Side-chain edits in a nanobody directed at a PadR-domain regulator

The surface covered by the nanobody was a patch of helices and loops on an Actinomycetes protein containing a PadR transcription regulator N-terminal domain. It combined a largely nonpolar area of tyrosine, methionine and proline side chains with a pair of adjacent acidic residues.

Target sequence: MSRASGYATGDLPDPAVQVLAALSRPRHGYAVMALLDERGGPDLAMGPATLYTTLRKLLAVGLIEEVDDAGPRRPYRRTEAGTASLRRNIERRRRLIALSEEILEES

Starting nanobody (VHH) sequence: QLQLVESGGGLVQAGGSLRLSCTASGSTIVMGWFRQGPGKEREFVAYIVWKSGRTYYADSVKGRFTISRDNAKNTLYLQMNSLKSEDTAVYYCAANASPPYNPGVWGKGTRVTVSS

The predicted pose of the binder on its target:
Amino acid sequence: MSRASGYATGDLPDPAVQVLAALSRPRHGYAVMALLDERGGPDLAMGPATLYTTLRKLLAVGLIEEVDDAGPRRPYRRTEAGTASLRRNIERRRRLIALSEEILEES
Amino acid sequence: QLQLVESGGGLVQAGGSLRLSCTASGSTIVMGWFRQGPGKEREFVAYIVWKSGRTYYADSVKGRFTISRDNAKNTLYLQMNSLKSEDTAVYYCAANASPPYNPGVWGKGTRVTVSS
């Protein structure tokens, strides 16, 4: 079982969650980068190297796909699996935040 | 159709400086510089998100190169200082490029030769 398979069903790293979230509709990679910069600010902005690695990994495991209607300038979109994975990873993070806040209050 | 015109390349001695320019004929979302040295693959140099001005650099050029833009002139710049022989390459301006799979729009390139 490759690491790409774990990517498809497991806990995703933050860059993967960010890219999946940014694909609320089909977007080119440059538009993903610009959206994360504009709406995420310096803390959540994603540089080109991390973005390109993340897109490649998400494509490889089928969480995103290229929209098949143009040559070398094809946008990406989430697959059904990608949307499901995004929802799971958001919920996991929400639960982690809640737990962390509870423990922090114990002093 | 968006077109990019580069200028500013030339021959320079090691340790010297050059400033590259690239004028875009229309709006862009991201712009950057890539380069291709002799016998090498094209590699990322620097990137700027047009609206915010946030910049990104390849490790090999950090501290020596500065990317900037003039929004009013629709022009991208690359200030190259402390040039080394390994910086010898054809430098390409690119707009809305998103490797690995979106080539974007590219200029024809401008040659930079750094002599020792």

All complexes were computer models, and the binding outcomes were predicted from them rather than measured. Residues were numbered sequentially along each chain, without an antibody numbering scheme. Each round applied edits to the parent, the best binder up to that point, and compared the variant with it.

1. The first round combined N96F and P103H. Binder Asn96 had rested against target Tyr30, and binder Pro103 against target Pro72 and Arg73. Predicted affinity decreased, and the starting design remained the parent. The variant could not be placed reliably on the target, so its contacts offered no explanation, although the larger rings may have been hard to accommodate.

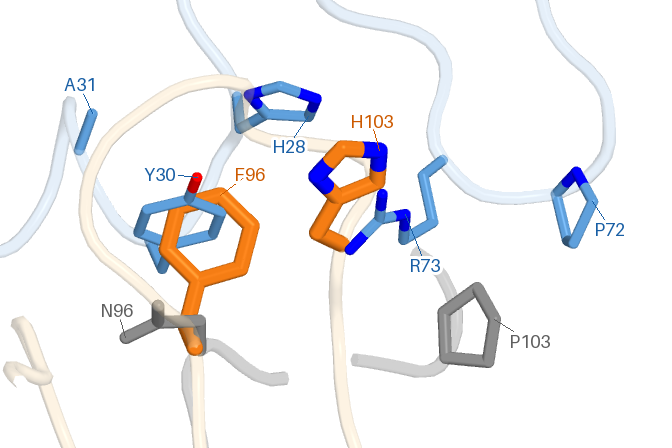
N96F and P103H overlaid on the parent's pose, with old side chains in gray, new ones in orange and target residues, including Tyr30, Pro72 and Arg73, in blue. Each close-up shows one of several predicted models, with close polar atoms joined by dashes; some don't hold up in repeat predictions, and the text doesn't count them.

2. S52L and S98V replaced two binder serines: Ser52, hydrogen-bonded to target Asp37, and Ser98, which lay against target Gly29. The variant scored below the parent and was set aside. No dependable model of the complex emerged. A leucine side chain cannot form serine's hydrogen bond, which may have contributed.

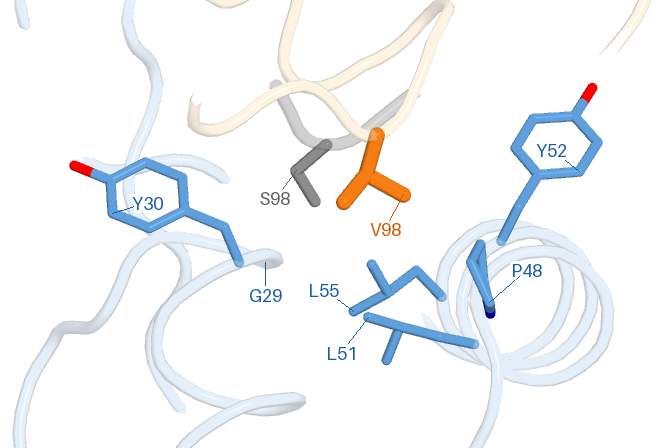
S98V among target residues including Gly29, Tyr30 and Pro48.

3. R54Y was paired with Y101H. Binder Arg54 had formed a salt bridge with target Asp37 and also contacted target Pro42 and Ala45, whereas binder Tyr101 only grazed the surface. The result was a poorer predicted binder, and neither edit was kept. Its binding geometry was uncertain, but losing the positive charge beside the aspartate was a plausible cost.

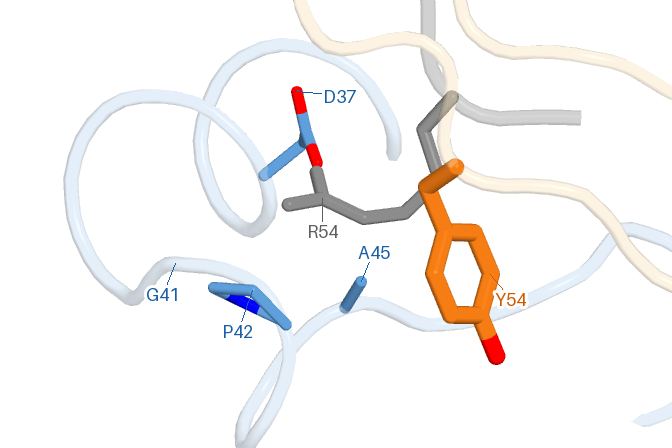
R54Y beside target Asp37, Pro42 and Ala45.

4. N96E and P103L altered the binder asparagine that touched target Tyr30 and the proline that touched target Pro72 and Arg73. Predicted affinity decreased, leaving the parent in place. With no trustworthy arrangement of the two chains, the loss could not be traced to either the added charge or the leucine.

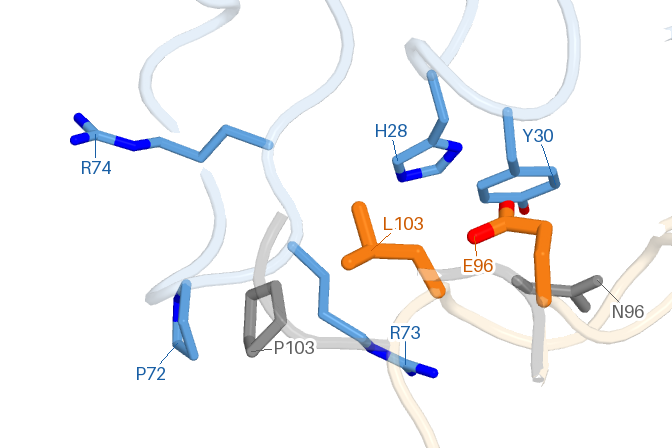
N96E and P103L overlaid on the parent's pose, near target Tyr30, Pro72 and Arg73.

5. S98M and P103G changed binder Ser98, which met target Gly29, and binder Pro103, which met target Pro72 and Arg73. This variant scored far above the parent and replaced it. Binder Met98 reached across target Gly29, Tyr30, Met33, Pro48 and Leu51, while binder Gly103 merely brushed target Arg73. The gain could have come from wider nonpolar packing, from glycine letting the loop settle more favorably, or from both.

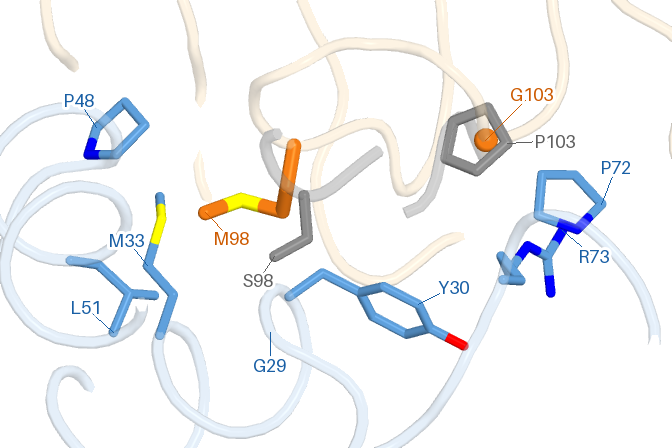
S98M and P103G with target residues including Tyr30, Met33, Pro48 and Arg73.

6. V30A shortened binder Val30, which lightly touched target Tyr30 and Met33, and N96D placed a charge at binder Asn96, against target Tyr30. Predicted affinity decreased sharply, and both edits were dropped. The complex could not be modeled with confidence. Aspartate resembles asparagine in size, so any harm from that edit probably reflected charge or altered hydrogen bonding, though the smaller alanine might also have mattered.

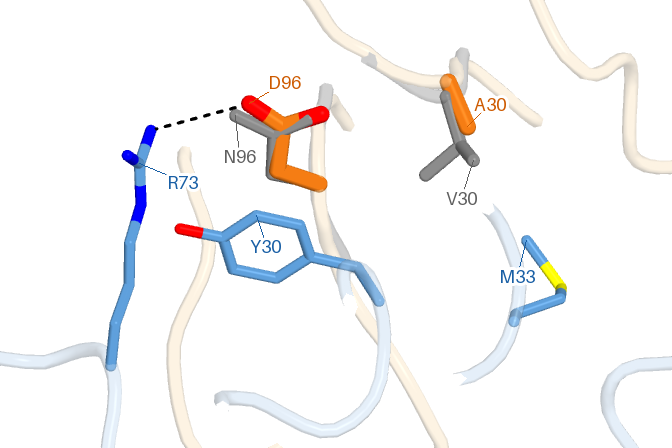
N96D and V30A near target Tyr30, Met33 and Arg73.

7. V49I enlarged binder Val49, which lay against target Asp37, while M98S removed the methionine spanning target Gly29, Tyr30, Met33, Pro48 and Leu51. The variant was a better predicted binder and became the parent. Binder Ile49 reached target Met33 as well as Asp37. Binder Ser98 contacted target Gly29 and Tyr30, hydrogen-bonding to the latter's backbone, and binder Val30 settled against the same tyrosine. Together these gains apparently outweighed the lost methionine contacts.

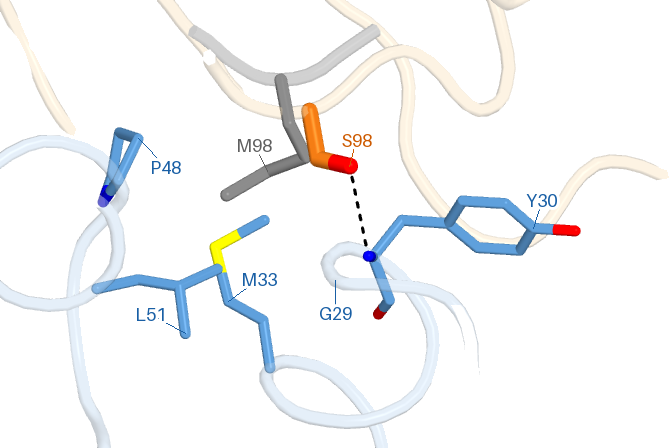
M98S beside target Gly29, Tyr30 and Met33.

8. N96M and P99W introduced larger side chains at binder Asn96, next to target Tyr30, and binder Pro99, which sat against target Pro48 and Tyr52. The pair scored far below the parent and was discarded. No reliable pose was obtained, so crowding and the loss of proline's backbone constraint remained only possible explanations.

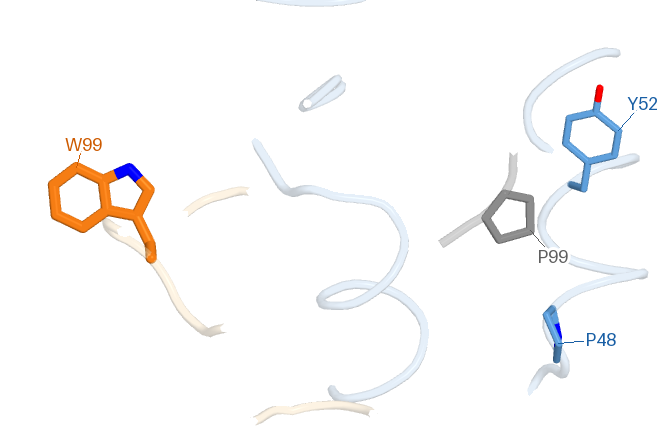
P99W overlaid on the parent's pose, with target Pro48 and Tyr52.

9. K51N was combined with A97L. Binder Lys51 had made a salt bridge to target Glu38, and binder Ala97 had only skimmed target Tyr30. A large decrease in predicted affinity followed, and the parent stood. Binder Asn51 hydrogen-bonded to the glutamate, while Leu97 still hardly met the tyrosine. A neutral hydrogen bond may have been a poor substitute for the charge pair, with the leucine adding bulk but no packing.

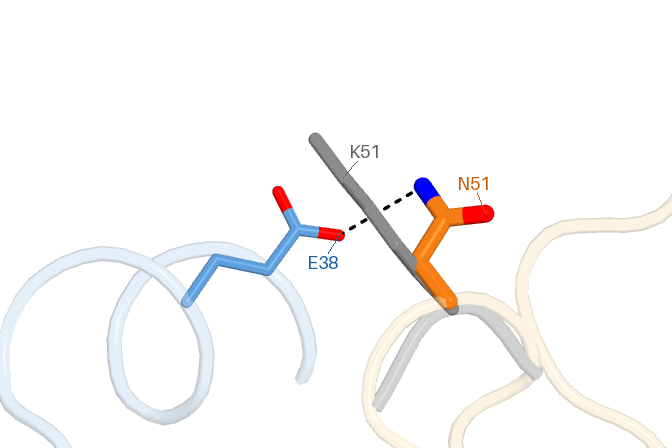
K51N opposite target Glu38.

10. R54L and N102T replaced binder Arg54, which engaged target Asp37, Pro42 and Ala45, and binder Asn102, in marginal contact with target Pro72. This much poorer predicted binder was not retained. Binder Leu54 touched only the aspartate, without a salt bridge, and Thr102 remained peripheral. Although binder Tyr56 gained contact with target Met33, the arginine's charge and reach were probably worth more.

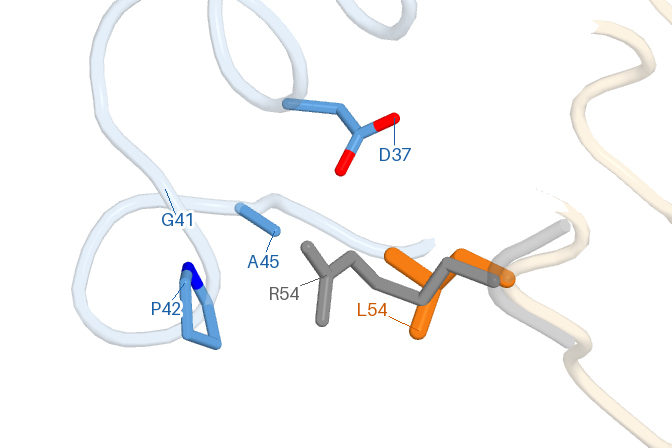
R54L with target Asp37, Pro42 and Ala45.

11. I49K and P100I altered binder Ile49, lodged against target Met33 and Asp37, and binder Pro100, against target Tyr52. Predicted affinity decreased greatly, so the parent was kept. The model gave no dependable contacts. Lysine might have fitted poorly beside the methionine despite the nearby acid, or the binder loop might have needed its proline.

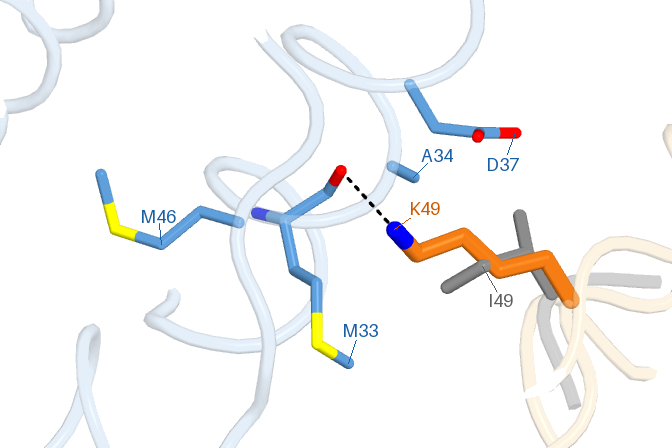
I49K near target Met33, Ala34 and Asp37.

12. S52T and R54G changed two binder partners of target Asp37: the hydrogen-bonding Ser52 and the salt-bridging Arg54. The variant scored below the parent and was not carried forward. Binder Thr52 kept the hydrogen bond and touched target Glu38, but Gly54 scarcely reached the aspartate. Binder Ile49 and Lys51 gained packing against target Ala34 and Glu38, respectively, and binder Tyr56 hydrogen-bonded to target Asp37. These additions may have partly offset the missing arginine.

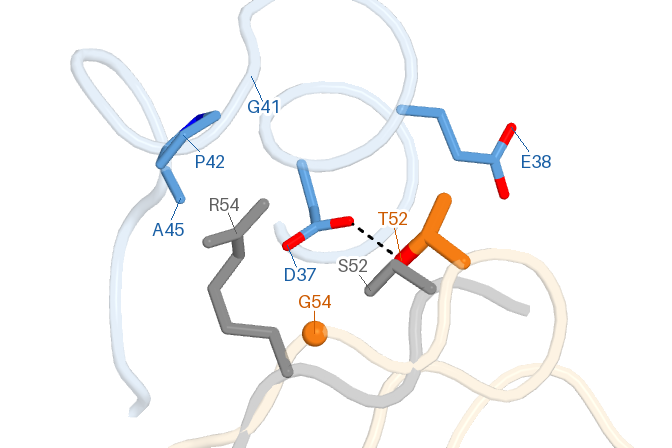
R54G and S52T beside target Asp37, Glu38 and Pro42.

13. I49N and N102L replaced binder Ile49, which contacted target Met33 and Asp37, and binder Asn102, which grazed target Pro72. The variant was a far poorer predicted binder and was dropped. Binder Asn49 hydrogen-bonded to target Asp37 and Glu38, and binder Leu102 met target Arg73. However, position 49 no longer touched the methionine, and binder Lys51 lost its salt bridge to target Glu38. Those losses seemed to outweigh the new hydrogen bonds.

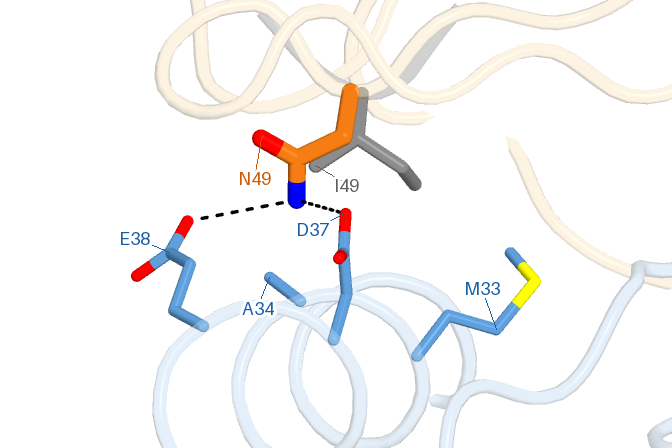
I49N among target Met33, Asp37 and Glu38.

14. S52R and R54V moved an arginine within the binder, replacing Ser52 and Arg54, which had held target Asp37 by a hydrogen bond and a salt bridge. Predicted affinity decreased steeply, and the parent was unchanged. Binder Arg52 formed its own salt bridge to that aspartate, while Val54 lacked the old contacts with target Pro42 and Ala45. Preserving the charge pair thus appeared insufficient without the surrounding geometry.

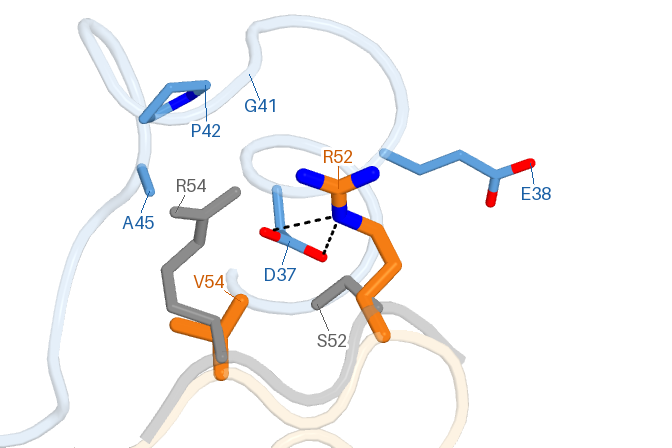
R54V and S52R with target Asp37, Pro42 and Ala45.

15. I49S and S52H changed binder Ile49, against target Met33 and Asp37, and binder Ser52, hydrogen-bonded to that aspartate. Scoring far below the parent, the variant was set aside. Binder Ser49 gained a hydrogen bond to the aspartate but lost the methionine, and binder His52 touched the aspartate without hydrogen-bonding. Reduced nonpolar packing and the displaced hydrogen bond were both plausible causes.

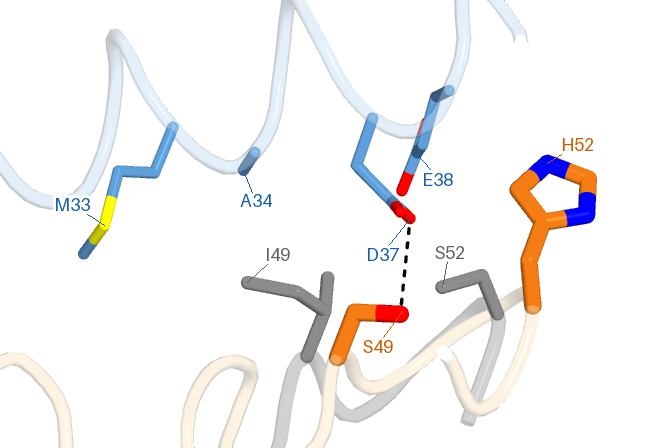
I49S and S52H near target Met33, Asp37 and Glu38.

16. I29N and I49L replaced binder Ile29, against target Tyr30, and binder Ile49, against target Met33 and Asp37. Predicted affinity decreased, and neither edit was kept. Binder Asn29 still met the tyrosine, but Leu49 missed the methionine. Binder Val30 and Arg54 also lost packing against target Tyr30 and Asp37, respectively. Leucine's different branching may have loosened the fit, although the more polar asparagine could equally have contributed.

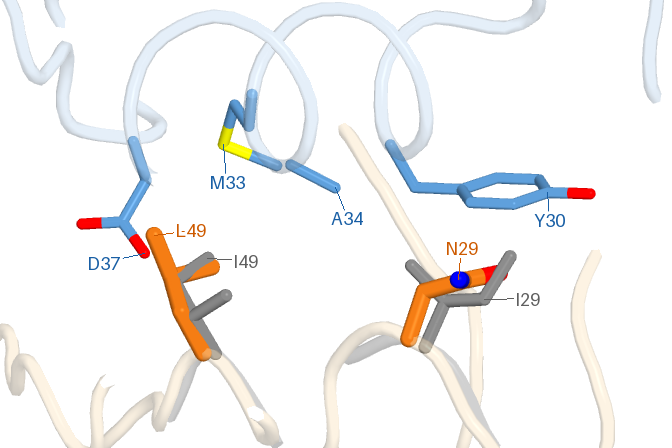
I49L and I29N with target Tyr30, Met33 and Asp37.

The best design overall was the variant from round 7: QLQLVESGGGLVQAGGSLRLSCTASGSTIVMGWFRQGPGKEREFVAYIIWKSGRTYYADSVKGRFTISRDNAKNTLYLQMNSLKSEDTAVYYCAANASPPYNGGVWGKGTRVTVSS

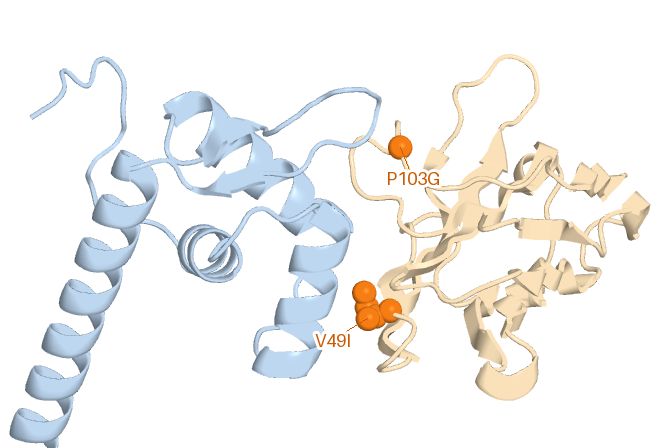
The final complex, with the target in pale blue, the binder in pale orange and side chains differing from the start as orange spheres.

This design was a far better predicted binder than the start, and its interface was modeled with moderate confidence. Because position 98 had returned to serine, it differed only by V49I and P103G. The methionine was therefore unnecessary for the overall gain, but neither remaining edit was tested alone. Since every round paired two edits, the preferences at individual positions were inferences.

Around the target's acidic pair, the predictions favored binder Arg54 and Ser52 at target Asp37, and binder Lys51 at target Glu38. Beside them they favored a nonpolar, beta-branched residue at binder position 49, where isoleucine reached target Met33. Across the nonpolar area, binder Ile29, Val30, Asn96 and Ser98 surrounded target Tyr30, the aromatic binder residues Phe44, Tyr47 and Tyr56, which were never varied, covered target Pro48, and binder Pro99 and Pro100 lay against target Tyr52. Both improved designs had a small, flexible glycine at binder position 103. The predictions disfavored variants that removed or moved the binder's positive charges at 51 and 54, made position 49 polar, or replaced Asn96, Ser52, Pro99 or Pro100. New hydrogen bonds did not rescue variants that had given up salt bridges or close nonpolar packing.